Designing a nanobody against ORF 64b

Target, ORF 64b: MPKISVRAARVNAGFSQDEAAKKLGISRFTLQRYESDPKQIRQGMLEKMRLVYNMDHDNLFFKI

Starting nanobody, numbered sequentially along the chain: QVQLVESGGGLVQPGGSLRLSCAASGFSLSRAAMYWVRQAPGKGPEWLSHMGFFGGYIKYTDSVKGRFTISRDNAKNTLYLQMNSLKPDDTAVYYCVALLYDRDDEKYWGQGTQVTVSS

This is the structural model for those sequences.
């Protein structure tokens, strides 16, 4: 099962932090904090990230 | 130190083909999302395609889907755009763009290569 960091998944999907934060409905500062310490991310936000980063299409999973 | 250098542009007749190359230095393509972007005179930039570095992630805008193919050769650290069935509307400067894993909020641009599709 391929696992990828939260930060790598964003970059792989082609989003800057500003672009991704806008799509996720959070500040860029909050996204930076999440990428630096992924254990802070609650399951609802992880699921939203999976959708925004199109991870189901490639069967990708987060490495937390 | 990050540098992207496009080549392969030129004058081509409608219906023709061109292959653009983008040589990258200062980073590995294996850790970057790569894009092709074009800008025609008097128009804003059009983001044509991007390719992720993990899991085979590739997208195209509708105007080029089926005609253009993005690919990479990680050993040569080079990105390609194969352009087939070229139309006059494809006339533009074509740029290679990178979003680096370790420099997330900076997209790095090449200087561009001119493609002209005309009889």

All structures and binding effects described here were predicted by computation, not measured in a laboratory.

Round 1. Gly55Pro and Lys59Arg altered two binder residues in CDR2 that had only grazed the target's Asp58 and Asn54, respectively. Predicted binding moved upward, and this variant became the parent sequence. Arg59 formed a salt bridge with Asp58 and a hydrogen bond to the Asn54 backbone, while Pro55 had no lasting contact. Arginine's broad guanidinium group probably helped by serving two partners, though proline may also have stiffened the loop.

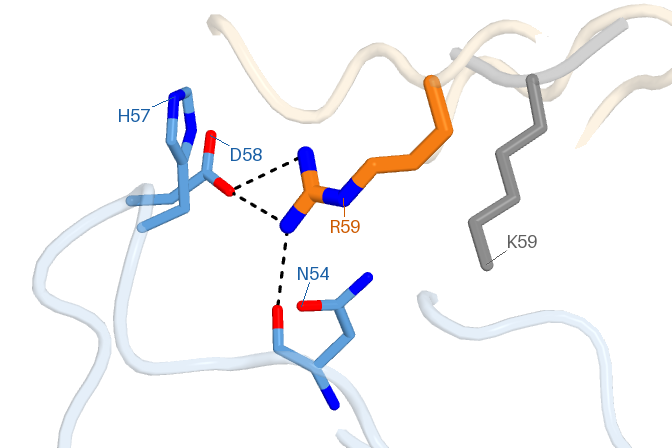
Lys59Arg near target Asn54, His57 and Asp58, with the old side chain gray, the new one orange and target residues blue. Dashes in these pictures mark polar contacts in a single prediction; the text follows the consensus of the predictions, so the two can differ.

Round 2. Tyr57Asn replaced a CDR2 ring that lay against the target's Asn12, Ala13, Asn54, Asp58 and Leu60 and hydrogen-bonded to its Tyr53 backbone. By the model's reckoning, the variant was a far weaker binder than the parent sequence, and it was dropped. Asn57 hydrogen-bonded to Asp58 but otherwise reached only Asn12, and the binder's Arg59 lost its salt bridge and hydrogen bond. A small amide apparently could not replace the ring's broad surface.

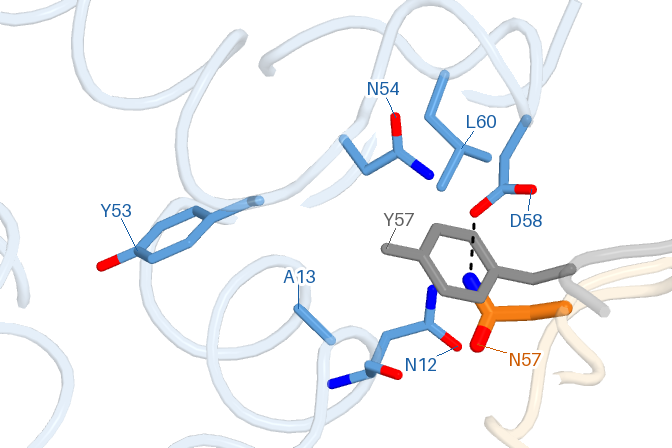
Tyr57Asn with target Asn12, Ala13, Tyr53, Asn54, Asp58 and Leu60.

Round 3. Gly56Ser added a side chain in CDR2, where the glycine had just brushed the target's Asp58. The edit was predicted to reduce affinity and was not kept. Serine brushed Asp58 in the same way, so contacts did not explain the loss. The loop may need a backbone shape that glycine adopts more easily.

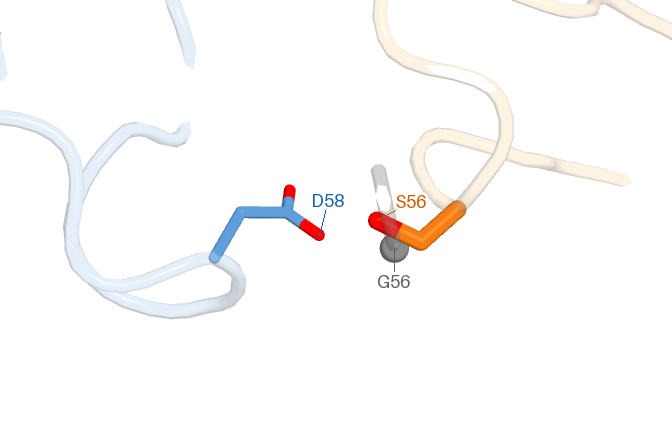
Gly56Ser beside target Asp58.

Round 4. Arg59Lys was paired with Leu99Lys. The arginine had bonded to the target's Asn54 and Asp58, and the CDR3 leucine had rested against its Val11, Gly14 and Phe15. The predicted outcome was a large loss of affinity, so the parent sequence stood. No reliable bound structure emerged. Placing a charge on a largely nonpolar patch was plausibly costly, but that effect could not be separated from the loss of arginine.

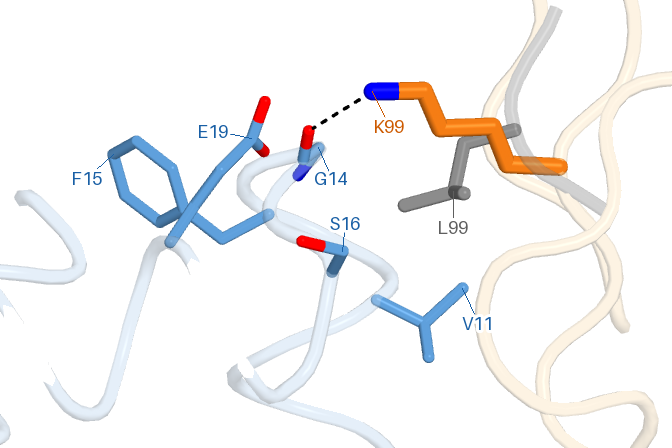
Leu99Lys with target Val11, Gly14, Phe15, Ser16 and Glu19.

Round 5. Tyr57Gly removed the ring spanning the target's Asn12 to Leu60 patch, while Asp105Asn neutralized a CDR3 residue then in faint contact with target Ser16. The variant was modelled as a much worse binder than the parent sequence and was discarded. Its position on the target could not be predicted with confidence. Round 2 made the missing tyrosine the likelier cause, although Asn105 may have contributed.

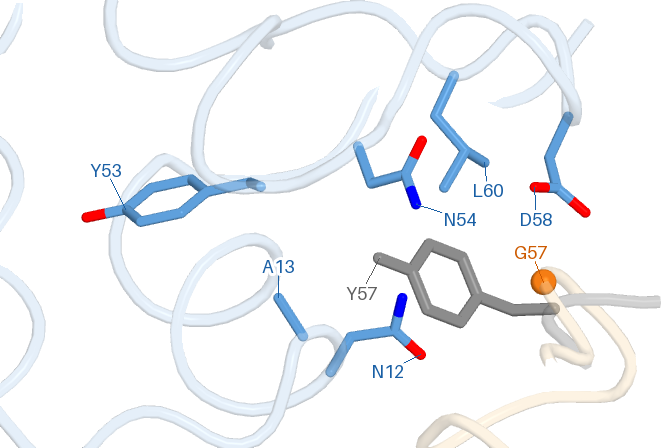
Tyr57Gly, laid onto the earlier design's pose, with target Asn12, Ala13, Tyr53, Asn54, Asp58 and Leu60.

Round 6. Tyr57Asp changed the same ring, and Lys107Arg changed a CDR3 residue that had a salt bridge to the target's Glu19 and a hydrogen bond to its Gly14 backbone. Computed binding was greatly diminished, and neither edit was kept. Arg107 preserved both interactions. Asp57 hydrogen-bonded to target Asn12 but gave up the ring's packing and sat near the negative Asp58. Lost surface and charge repulsion were the probable causes.

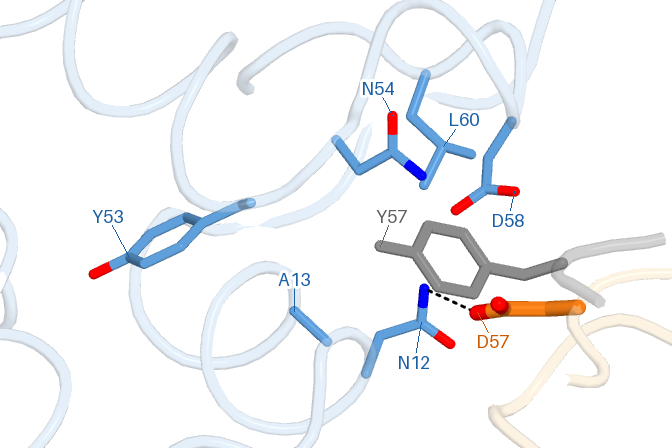
Tyr57Asp with target Asn12, Ala13, Tyr53, Asn54, Asp58 and Leu60.

Round 7. Leu100Arg and Tyr101Phe were made together in CDR3. The leucine had scarcely reached the target's Val11, whereas the tyrosine covered Arg7, Ala8 and Val11 and used its backbone to hydrogen-bond to Arg7. Predicted binding moved neither up nor down appreciably, and the parent sequence stayed. Both new residues reproduced the old contacts, suggesting that position 100 was peripheral and the tyrosine hydroxyl dispensable.

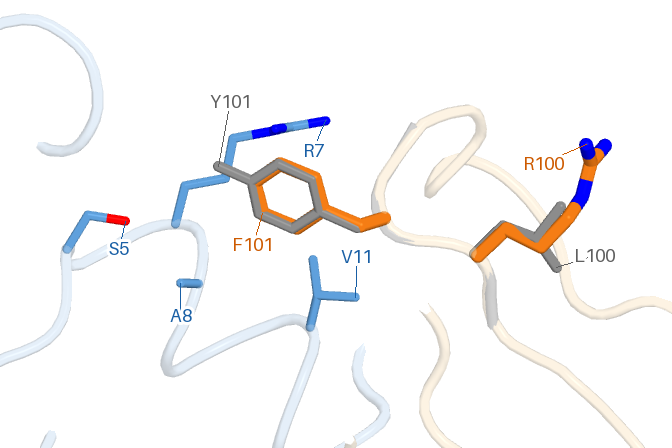
Tyr101Phe and Leu100Arg with target Ser5, Arg7, Ala8 and Val11.

Round 8. Phe54Trp accompanied Tyr101Leu. The CDR2 phenylalanine had touched the target's Ile4, Ala8 and Asn12, and the tyrosine its Arg7, Ala8 and Val11. The model reckoned this variant a stronger binder, and it became the parent sequence. Trp54 kept a backbone hydrogen bond to Asn12 and lay across target Pro2, Lys3, Ile4 and Leu60, while the binder's Phe53 also reached Ile4. Leu101 retained Ala8, Val11 and the hydrogen bond to Arg7. The larger indole probably covered the nonpolar loop residues better, but neither edit was tested alone.

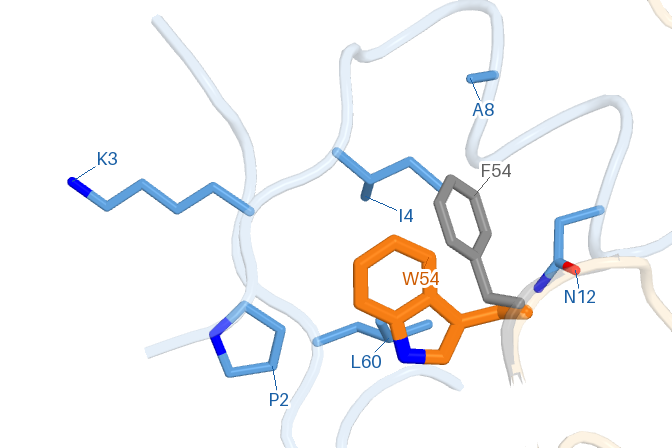
Phe54Trp with target Pro2, Lys3, Ile4, Ala8, Asn12 and Leu60.

Round 9. Leu100Pro replaced the CDR3 leucine that skimmed the target's Val11. In the modelled complex, the edit was roughly neutral for affinity and was not adopted. Proline skimmed Val11 too, so the loop seemed to tolerate its rigidity without benefiting.

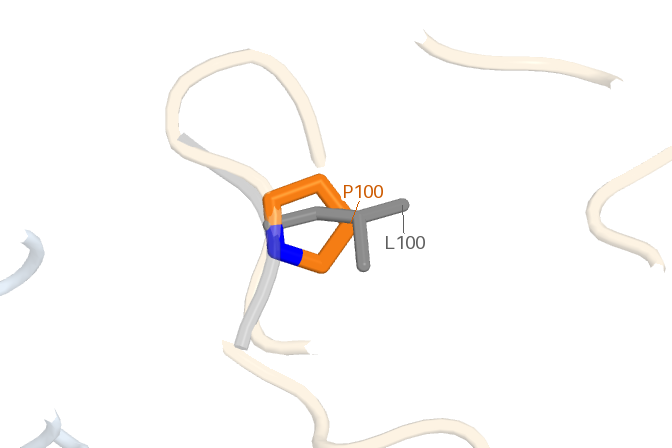
Leu100Pro, with no target residue close enough to be drawn.

Round 10. Ala33Met enlarged a CDR1 residue touching the target's Asn12, and Arg59Lys replaced the partner of its Asn54 and Asp58. The prediction was a steep loss of affinity, and the pair was rejected. No trustworthy complex was obtained. Methionine may have crowded the target helix, and lysine may have failed to keep arginine's bonds.

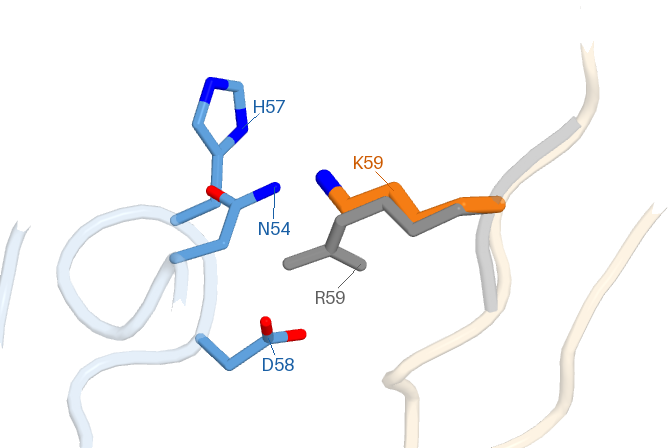
Arg59Lys, laid onto the earlier design's pose, with target Asn54, His57 and Asp58.

Round 11. Arg59Trp replaced that same arginine, while Leu101Asp replaced the leucine contacting the target's Arg7, Ala8 and Val11. The variant was predicted to be a far worse binder, leaving the parent sequence in place. Trp59 found no steady partner. Asp101 remained against Ala8 and Val11 but lost the hydrogen bond to Arg7, and the binder's His50 also lost contacts. Both the missing salt bridge and a carboxylate against nonpolar side chains could have hurt.

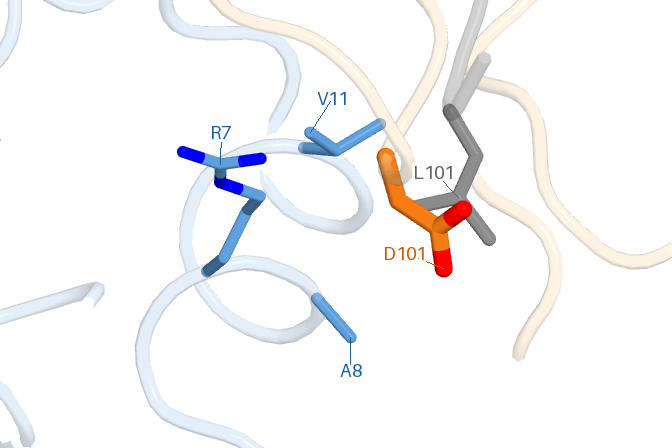
Leu101Asp with target Arg7, Ala8 and Val11.

Round 12. Tyr57His put a smaller ring where tyrosine had contacted the target's Asn12, Ala13, Tyr53, Asn54, Asp58 and Leu60. Modelled binding was diminished, and the edit was set aside. His57 touched only Asn12 and Asp58, hydrogen-bonding to the latter, and the binder's Arg59 lost its bond to Asn54. The penalty was milder than with asparagine, perhaps because a ring remained, although the parent sequences differed.

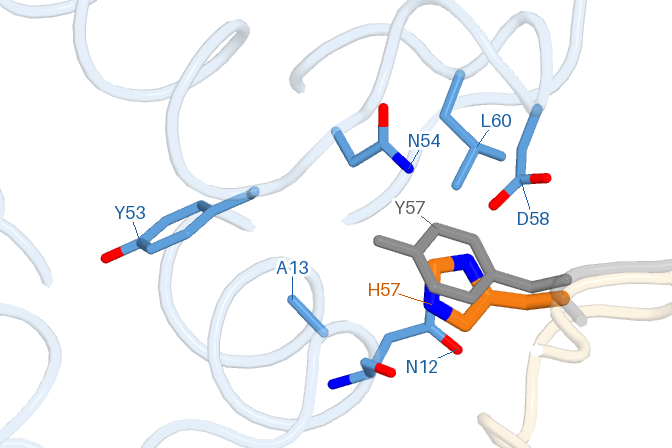
Tyr57His with target Asn12, Ala13, Tyr53, Asn54, Asp58 and Leu60.

Round 13. Tyr35Met replaced a CDR1 residue that leaned on the target's Gly14 and hydrogen-bonded to the backbones of Ala13 and Gly14. Per the model, binding moved upward, and the variant became the parent sequence. Met35 lost both bonds and only grazed Gly14, so contacts did not explain the gain. A flexible side chain may have relieved crowding.

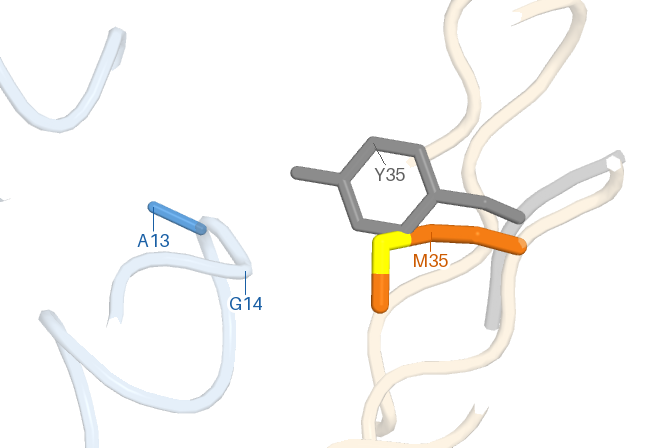
Tyr35Met with target Ala13 and Gly14.

Round 14. Tyr57Ser removed the broadly contacting CDR2 ring. Alongside it, Asp105Thr replaced a residue that now lay against the target's Ser16 and Gln17 and hydrogen-bonded to the Gln17 backbone. By the model's reckoning, this was a much weaker binder, and it was dropped. Ser57 hardly reached target Asn12 and Asp58, Thr105 only brushed Arg7, and the binder's Arg59 lost both bonds. Two attachment points seemed to have loosened at once.

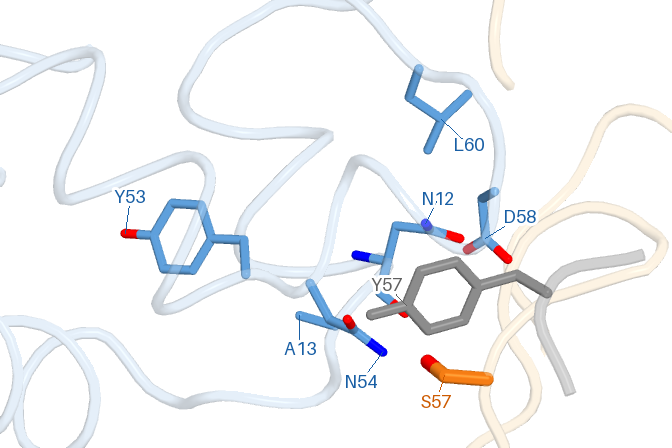
Tyr57Ser with target Asn12, Ala13, Tyr53, Asn54, Asp58 and Leu60.

Round 15. Leu100Pro was tried on the newer parent sequence, where the leucine lightly touched the target's Arg7 and Val11. The edit was computed to be about neutral for affinity and was not kept. Proline retained a faint Val11 contact, and the binder's Phe53 lost touch with target Ile4. Position 100 again appeared to contribute little.

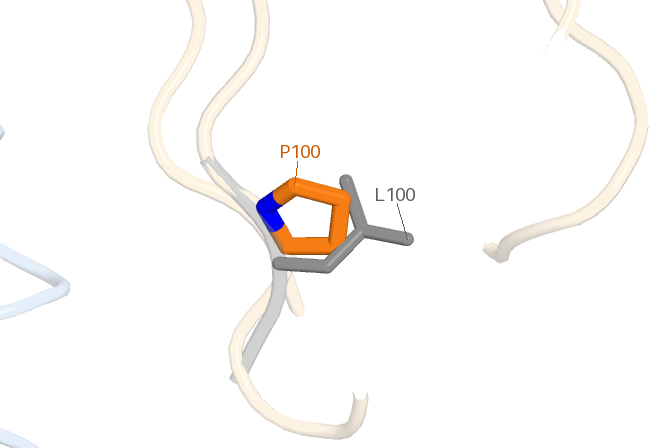
Leu100Pro in the newer parent sequence, with no target residue near enough to be drawn.

Round 16. Asp105Leu alone replaced the aspartate that engaged the target's Ser16 and Gln17. The predicted outcome was a large loss of affinity, and the parent sequence stood. The binder shifted on the target, with Leu105 settling against Arg7, Ala8 and Val11, while its Ala33, His50 and Phe53 each lost a contact. Leucine's side chain cannot hydrogen-bond, and it probably sought nonpolar surface at the expense of the original fit.

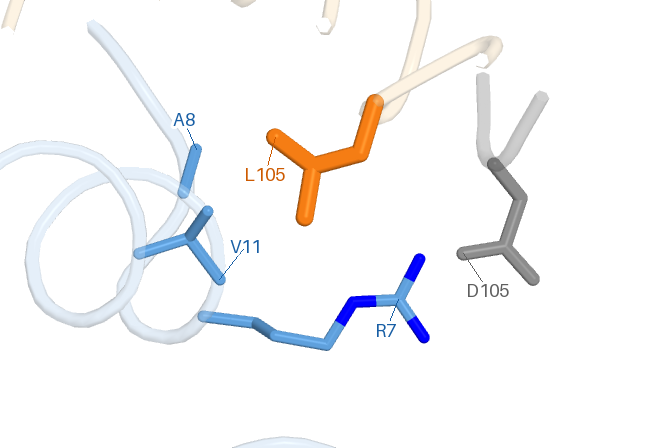
Asp105Leu with target Arg7, Ala8 and Val11, the old binder laid onto the new pose.

The best design was that of round 13, carrying Tyr35Met, Phe54Trp, Gly55Pro, Lys59Arg and Tyr101Leu. It was predicted to bind far better than the starting nanobody, with a confidently modelled interface.

Final sequence: QVQLVESGGGLVQPGGSLRLSCAASGFSLSRAAMMWVRQAPGKGPEWLSHMGFWPGYIRYTDSVKGRFTISRDNAKNTLYLQMNSLKPDDTAVYYCVALLLDRDDEKYWGQGTQVTVSS

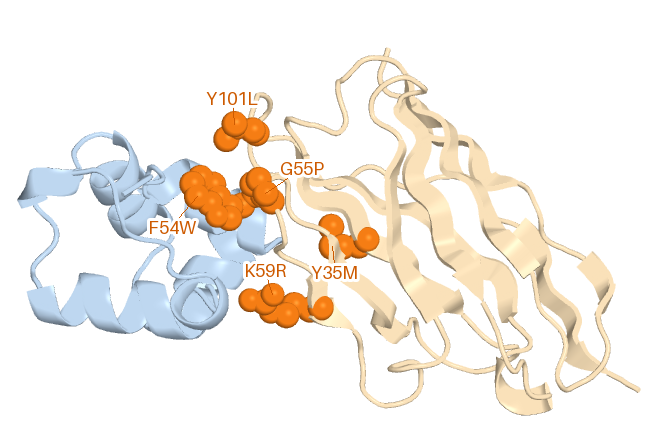
The final complex, with the target pale blue, the binder pale orange and side chains that differ from the start as orange spheres.

Overall, the predictions favored a binder that covered the target's Arg7 to Ala13 helix and nearby loops with aromatic and nonpolar side chains. Binder position 57 had the clearest preference, for tyrosine, whose ring spanned Asn12, Ala13, Asn54, Asp58 and Leu60. Phe53 and Leu101 covered Ala8 and Val11, Trp54 covered Pro2, Ile4 and Leu60, and Leu99 met Val11, Gly14 and Phe15. Polar anchors came from the binder's Arg59 to target Asp58, Lys107 to Glu19, Asp105 to the Gln17 backbone, and His50 to the Asn12 and Ala13 backbones.

The predictions also favored methionine over tyrosine at binder position 35 and glycine over serine at 56, while position 100 was permissive. They argued against smaller residues at 57 and leucine at 105. On the weaker evidence of paired edits, they also discouraged charge at 99 or 101, bulk at 33, and giving up arginine at 59.